# Substitutions in a nanobody designed against a bacterial nucleotidyltransferase

The target is a bacterial nucleotidyltransferase, or possibly one domain of it. Its modelled binding site combines hydrophobic helical surfaces with strands and loops rich in acidic residues. All structures and changes in binding described here are computed, and none has been checked by experiment.

Target sequence: MNAPLLDRLGTTDDDIADFCRTWKIVRFELFGSVLRDDFDAKSDIDILVTFAQQARWRFADLLDMEDDLKRMFGREVDLVERPLLEQSPNWIRRRAILESATQVYASA

Starting nanobody sequence: EVQLVESGGGLVQPGGSLRLSCAASGFTLDDNDLIHWVRRAPGKGEELVARIQIGLEYTYYADSVKGRFTISADISKNTAYLQMNSLRVEDTAVYYCARRRSIIAGHSSEPSDIHWGQGTLVTVSS

Computed backbone of the complex, before any changes:
Amino acid sequence: MNAPLLDRLGTTDDDIADFCRTWKIVRFELFGSVLRDDFDAKSDIDILVTFAQQARWRFADLLDMEDDLKRMFGREVDLVERPLLEQSPNWIRRRAILESATQVYASA
Amino acid sequence: EVQLVESGGGLVQPGGSLRLSCAASGFTLDDNDLIHWVRRAPGKGEELVARIQIGLEYTYYADSVKGRFTISADISKNTAYLQMNSLRVEDTAVYYCARRRSIIAGHSSEPSDIHWGQGTLVTVSS
Repeated sequence: MNAPLLDRLGTTDDDIADFCRTWKIVRFELFGSVLRDDFDAKSDIDILVTFAQQARWRFADLLDMEDDLKRMFGREVDLVERPLLEQSPNWIRRRAILESATQVYASA
Repeated sequence: EVQLVESGGGLVQPGGSLRLSCAASGFTLDDNDLIHWVRRAPGKGEELVARIQIGLEYTYYADSVKGRFTISADISKNTAYLQMNSLRVEDTAVYYCARRRSIIAGHSSEPSDIHWGQGTLVTVSS
């Protein structure tokens, strides 16, 4: 568990776990500036998620997820599905993101 | 003014193809844009059909369209596309293009509004 990272976001393990259970997320990771020393009050939160295999979401659900996260973090967020990113042909950016990503939540 | 204008809809036979266009004006599409195609059929809610993050080229497709539809963007023409092949009667809907900023650029500004086009009708019928 990465307590300094969660403190930076103003949230707790339990809040993240509750969000993930609500939205059938089996893996929740952070990447981008939130992991770096140049993170500041205007920085966005970049998030990788892996949904449970049976999860099916409408467009409105994706917007609601982001709205929930915006309320939780008090910041703009970008929610990226890890399996879709893994197939990105932009191998430089893909590798940079996947190698830097830090797991915050995983289901048992 | 930020505008998205869809075109390319029409009447097509089952098994046919159409290419929808989503032309942007009032802003330039770039690597930090996330483009969606959403459809609404009578009696159904909105369905996210496809999504692309332009810079990463990561894509999403609804199970109902995988292998048949392809989303793309051409920054030089300021336009996104949905290539629809092997069309079926159940693909009949009004198709909307929607855009918001992807935050891969790293810094928050004003909350990014989602912008919608007006929709273009696709009818798949014998």

Numbering is sequential along each chain and follows no antibody scheme. Each design is made from and compared with the template, the best variant up to that point.

## 1. Y58V

Binder Y58, in CDR2, rests against target V80, L84 and L85. The valine variant outperforms the starting nanobody in silico and becomes the template. V58 keeps L84 and L85 but no longer reaches V80, suggesting that a compact side chain fits this hydrophobic patch more comfortably.

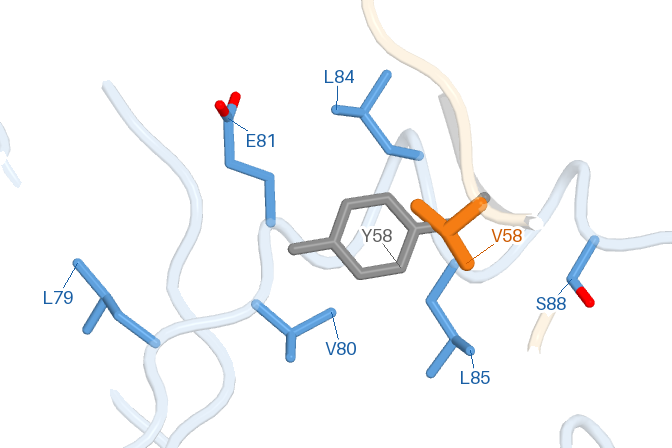
Y58V, with the old side chain in gray, the new one in orange and target residues, including V80, L84 and L85, in blue. Here and below, any dashes link polar atoms that lie close in one sampled model; only those that persist from model to model count as bonds in the text.

## 2. V58D+I103Y

Binder V58 touches target L84 and L85, while I103, in CDR3, contacts target D44 and hydrogen-bonds through its backbone to D78. The design is inferior by the score and is dropped. The nanobody adopts a different pose, with D58 paired with target K70 but close to acidic D67, and Y103 among target D18, F19, T22, D68 and M72. Placing a charge on the leucine patch may disfavor the original pose, although neither substitution is isolated.

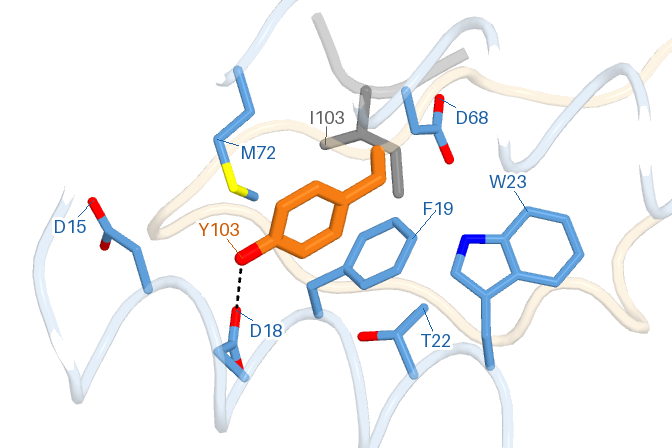
I103Y near target D18, F19, T22, D68 and M72, with the old binder laid onto the new pose.

## 3. G106Y

Binder G106, in CDR3, only grazes target K42, S43 and D44. Tyrosine is predicted to be severely damaging, and glycine stays. No reliable pose emerges, so contacts offer no explanation; the loop may need glycine's small size or backbone freedom.

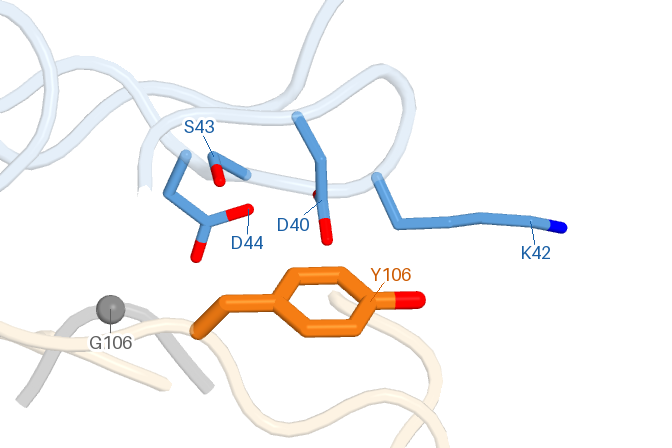
G106Y beside target D40, K42, S43 and D44.

## 4. A105F+I114L

In CDR3, A105 has no persistent target contact and I114 lies against target F59. The pair is predicted to be advantageous, and both enter the template. F105 leans on target R93, while L114 meets L63. An aromatic ring against arginine could add favorable packing, but the gain cannot be assigned to either substitution.

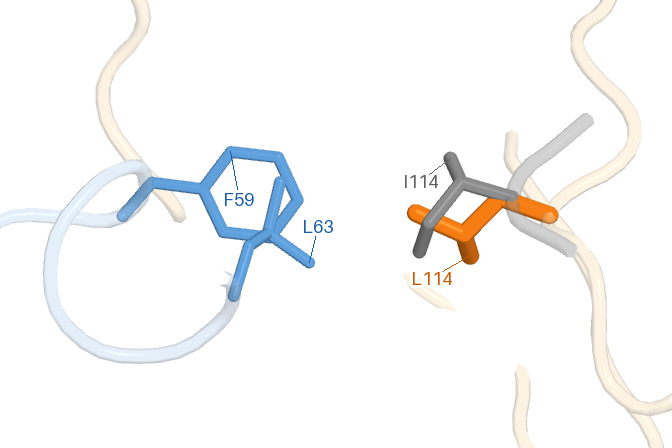
I114L with target F59 and L63.

## 5. I103H

Binder I103 contacts target D44 and makes a backbone hydrogen bond to D78. By the score, histidine is far superior, and it is carried forward. H103 preserves both interactions. Elsewhere, binder E57 gains hydrogen bonds to target S88 and N90, while some contacts lapse, including the salt bridge from binder R100 to target D78. A flat ring with polar character may suit these acidic surroundings better than an aliphatic branch.

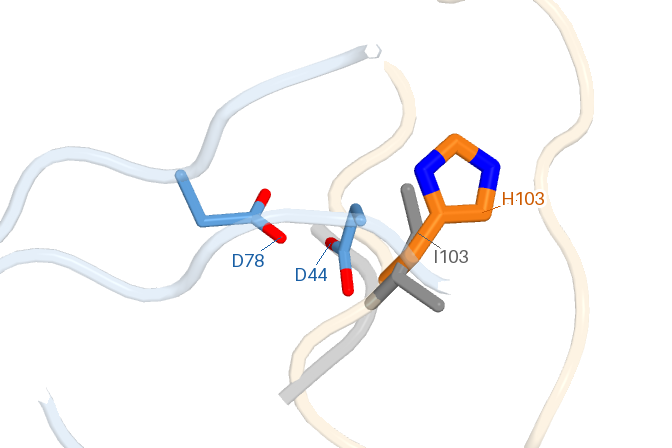
I103H with target D44 and D78.

## 6. S102Y

Binder S102, in CDR3, makes only marginal contact with target D78. Tyrosine is predicted to be tolerated, without benefit, so the template stands. Y102 lies along target D78 and L79 and hydrogen-bonds to E66 and the L79 backbone. The cost of removing water from these polar groups may offset the new bonds.

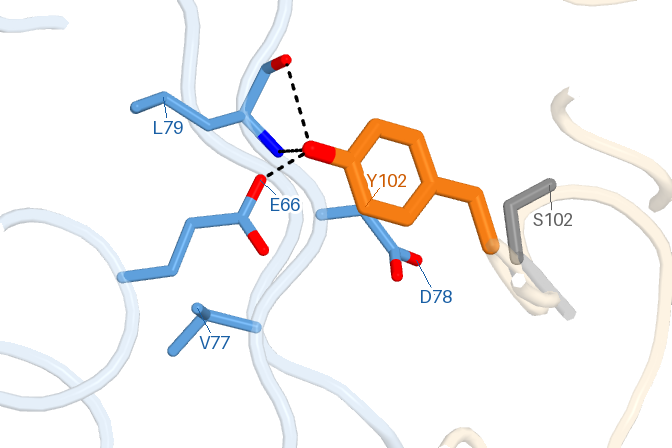
S102Y among target E66, V77, D78 and L79.

## 7. D31Y+R100Y

Binder D31, in CDR1, forms a salt bridge with target R93, as does R100, in CDR3, with target E66. This design underperforms by a wide margin in silico and is discarded. Y31 scarcely reaches R93, whereas Y100 contacts target L63 and hydrogen-bonds to E66 and K70. Lost charge pairing or added bulk could be responsible, and the two positions' shares are unresolved.

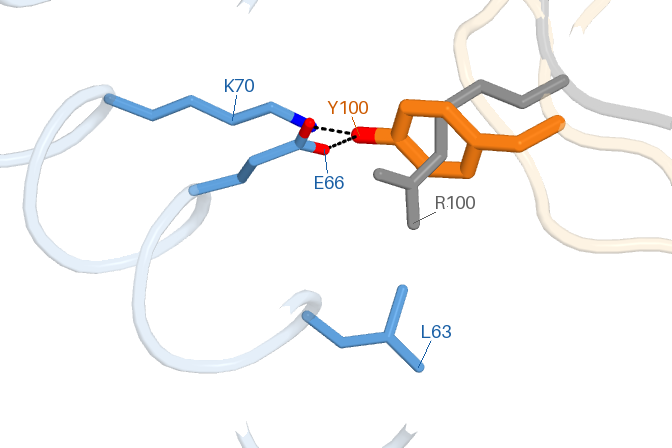
R100Y with target L63, E66 and K70.

## 8. S109G

Binder S109, in CDR3, brushes target K42, S43 and E76. The glycine variant is level with the template by the score and is not adopted. G109 forms a main-chain hydrogen bond with the K42 backbone, and the serine side chain appears dispensable.

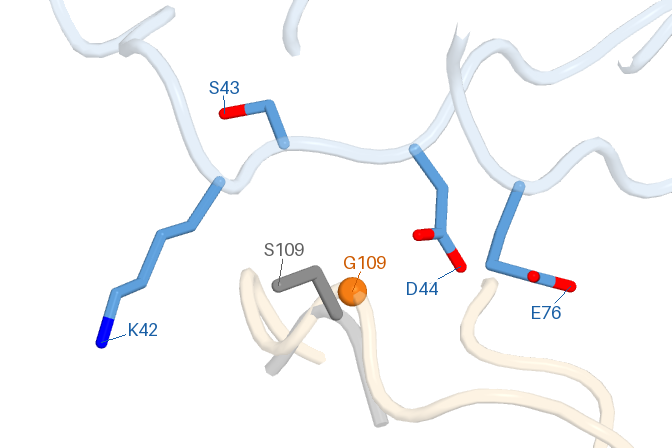
S109G near target K42, S43, D44 and E76.

## 9. R100Q

Binder R100 pairs with the charge of target E66. Glutamine performs comparably in silico, and arginine is retained. Q100 hydrogen-bonds to E66, and binder S112 gains a bond to target K70. Neutral polar interactions can apparently stand in for this salt bridge.

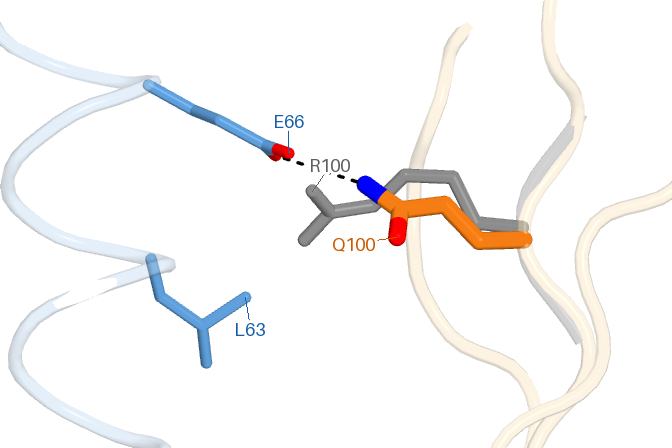
R100Q with target L63 and E66.

## 10. V58L

Binder V58 sits on target L84 and L85. Leucine is predicted to be damaging, so valine remains. L58 touches the same leucines, but neighboring binder E57 loses its hydrogen bonds to target S88 and N90. Together with the tyrosine result, this suggests that larger side chains hinder the seating of CDR2.

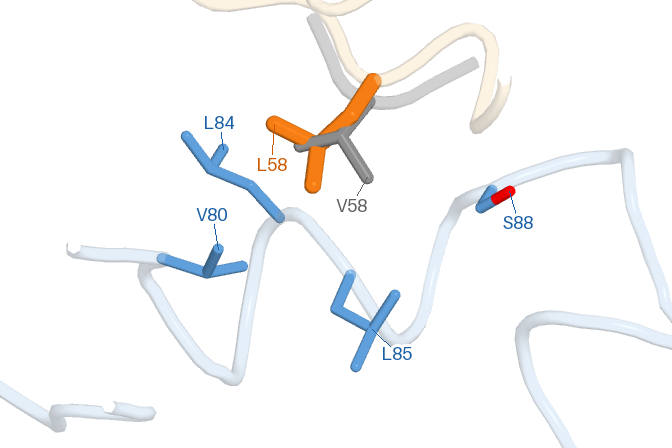
V58L against target V80, L84, L85 and S88.

## 11. F105D+P111H

In CDR3, F105 rests on target R93 and P111 lies at the fringe of target E76. The score is essentially unchanged, as is the template. D105 forms a salt bridge with target R36 and bonds to the S33 backbone, but approaches the like charge of D46. H111 hydrogen-bonds to E76. Binder D31 and G55 lose their bonds to R93, so gains and losses may cancel.

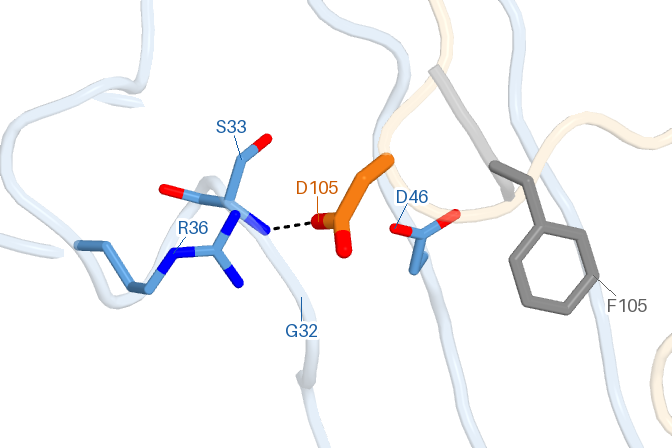
F105D near target G32, S33, R36 and D46, with the old binder laid onto the new pose.

## 12. E57H

Binder E57, in CDR2, lies against target P89 and N90, hydrogen-bonding to N90 and, through its backbone, to S88. Histidine underperforms in silico and is not kept. H57 retains only the P89 contact, suggesting that the ring holds CDR2 less well against this target loop.

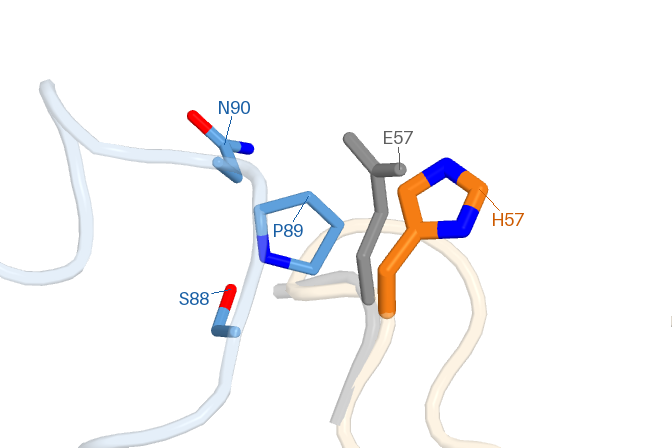
E57H beside target S88, P89 and N90.

## 13. H103Y

Binder H103 touches target D44, and its backbone bonds to D78. The substitution is predicted to be tolerated, leaving histidine in the template. Y103 keeps the backbone bond without the D44 contact. Either polar aromatic ring therefore seems adequate, which points to V58D as the likelier liability in design 2.

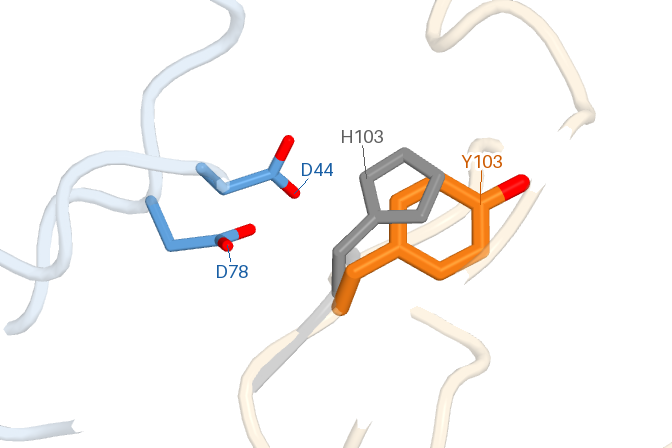
H103Y with target D44 and D78.

## 14. G55Y

The backbone of binder G55, in CDR2, hydrogen-bonds to target N90 and R93. Tyrosine is inferior by the score and is set aside. Y55 keeps the R93 bond and lies against that arginine, but the N90 bond disappears, as do the R93 contacts of binder D31 and F105. The ring probably crowds out these other partners.

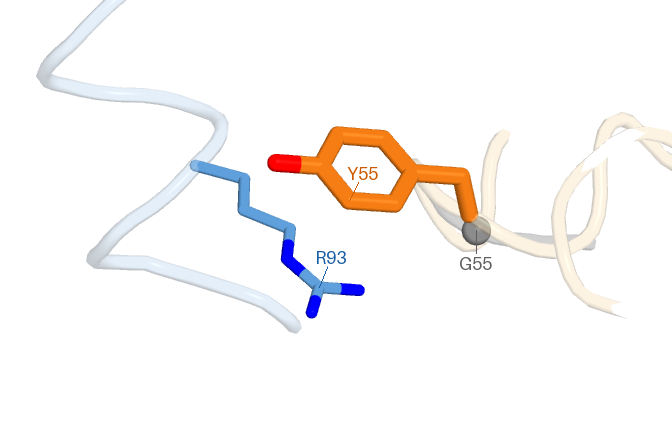
G55Y next to target R93.

## 15. E57D

Binder E57 engages target S88, P89 and N90. Aspartate matches the template in silico and does not replace it. D57 preserves the backbone bond to S88 and the P89 contact while giving up N90. Comparison with histidine suggests that the S88 bond, or an acidic side chain, matters more than reaching N90.

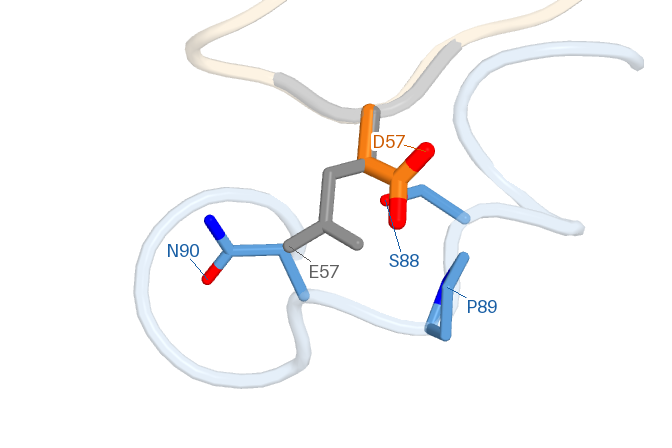
E57D beside target S88, P89 and N90.

## 16. H103Y+H107G

In CDR3, H103 contacts target D44 and D78, and H107 rests against target D38. The combination is predicted to be neutral and is not carried forward. Y103 maintains the backbone bond to D78, while G107 has no lasting partner. The histidine contacts with D44 and D38 both appear expendable.

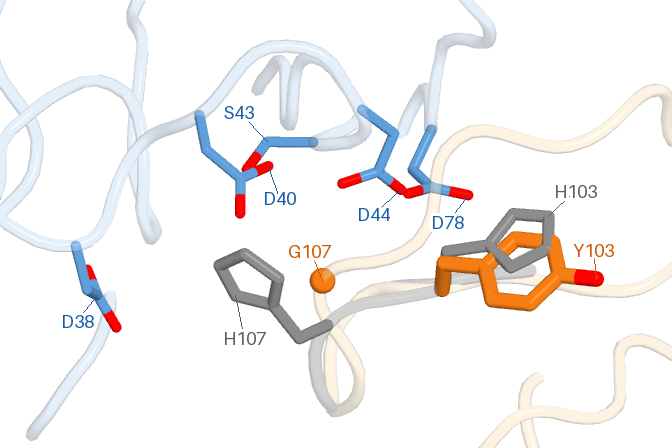
H103Y+H107G with target D38, D40, S43, D44 and D78.

## 17. H107G

Binder H107, which touches target D38, is here replaced alone. By the score the design is equivalent to the template, which is retained. G107 makes no stable contact, supporting the inference that the D38 interaction contributes little.

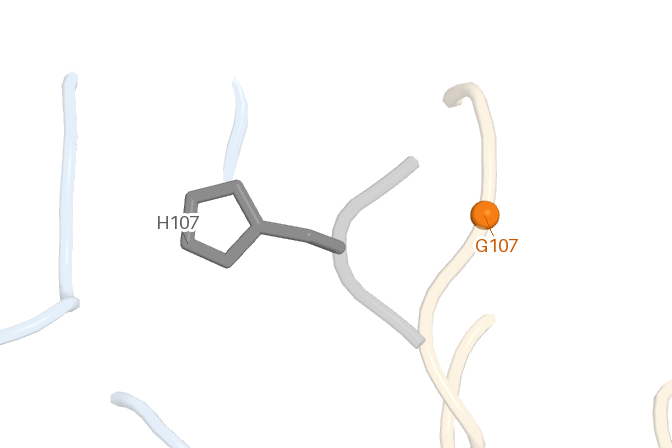
H107G, with the old binder laid onto the new pose and no target residue close enough to be drawn.

## 18. V58M+H107D

Binder V58 contacts target L84 and L85, and binder H107 contacts target D38. The pair is predicted to be damaging and is rejected. M58 additionally reaches target V80, and D107 finds no regular partner. Binder D31 and G55 lose their bonds to target R93, and E57 loses its bond to S88. Excess size at position 58 would fit the earlier variants, although repulsion between D107 and the acidic target loop cannot be excluded.

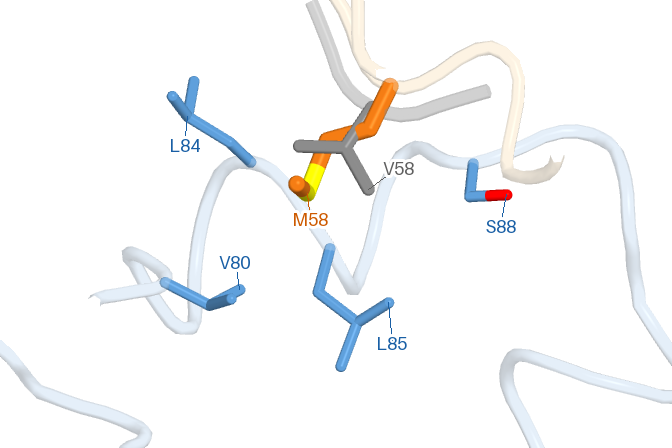
V58M against target V80, L84, L85 and S88.

## The best design and what the predictions favor

The best variant is design 5, which carries Y58V+I103H+A105F+I114L and is far superior to the starting nanobody by the score.

Final sequence: EVQLVESGGGLVQPGGSLRLSCAASGFTLDDNDLIHWVRRAPGKGEELVARIQIGLEVTYYADSVKGRFTISADISKNTAYLQMNSLRVEDTAVYYCARRRSHIFGHSSEPSDLHWGQGTLVTVSS

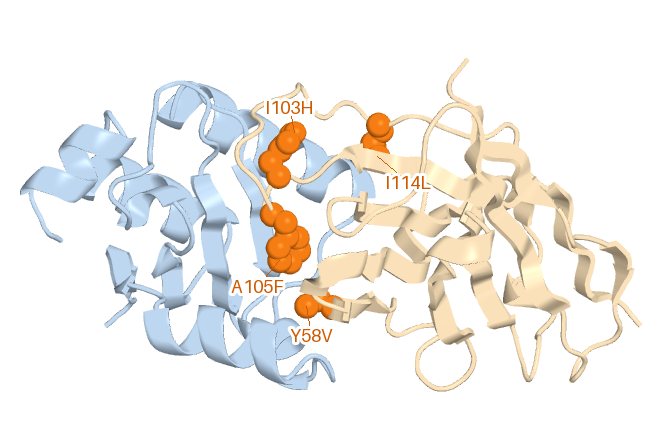
The final complex, with the target in pale blue, the binder in pale orange and side chains that differ from the start as orange spheres.

The predictions favor a binder that covers the target's hydrophobic helical patches. Target F59 is surrounded by binder H36, V38, L48, L114 and W116, although only position 114 of these is varied here. Target L84 and L85 are best met by a compact valine at binder position 58, with Y60 also on L84.

Around the target's S88–R93 segment, the models favor glycine at binder position 55 and an acidic residue at 57, preserving the CDR2 backbone bonds. Near target D44 and D78, binder position 103 does best with histidine or tyrosine. Target E66 accepts a hydrogen-bond donor such as arginine or glutamine at position 100. Binder D31, R51 and D63 form salt bridges with target R93, E81 and R56, respectively, but none of these is tested alone.

The predictions argue against larger side chains at 58, and probably charge there, against tyrosine in place of G55 or G106, against histidine at 57, and against replacing D31 and R100 together with tyrosines. Positions 102, 107 and 109 accept the single substitutions tried, and extra contacts do not by themselves improve predicted binding.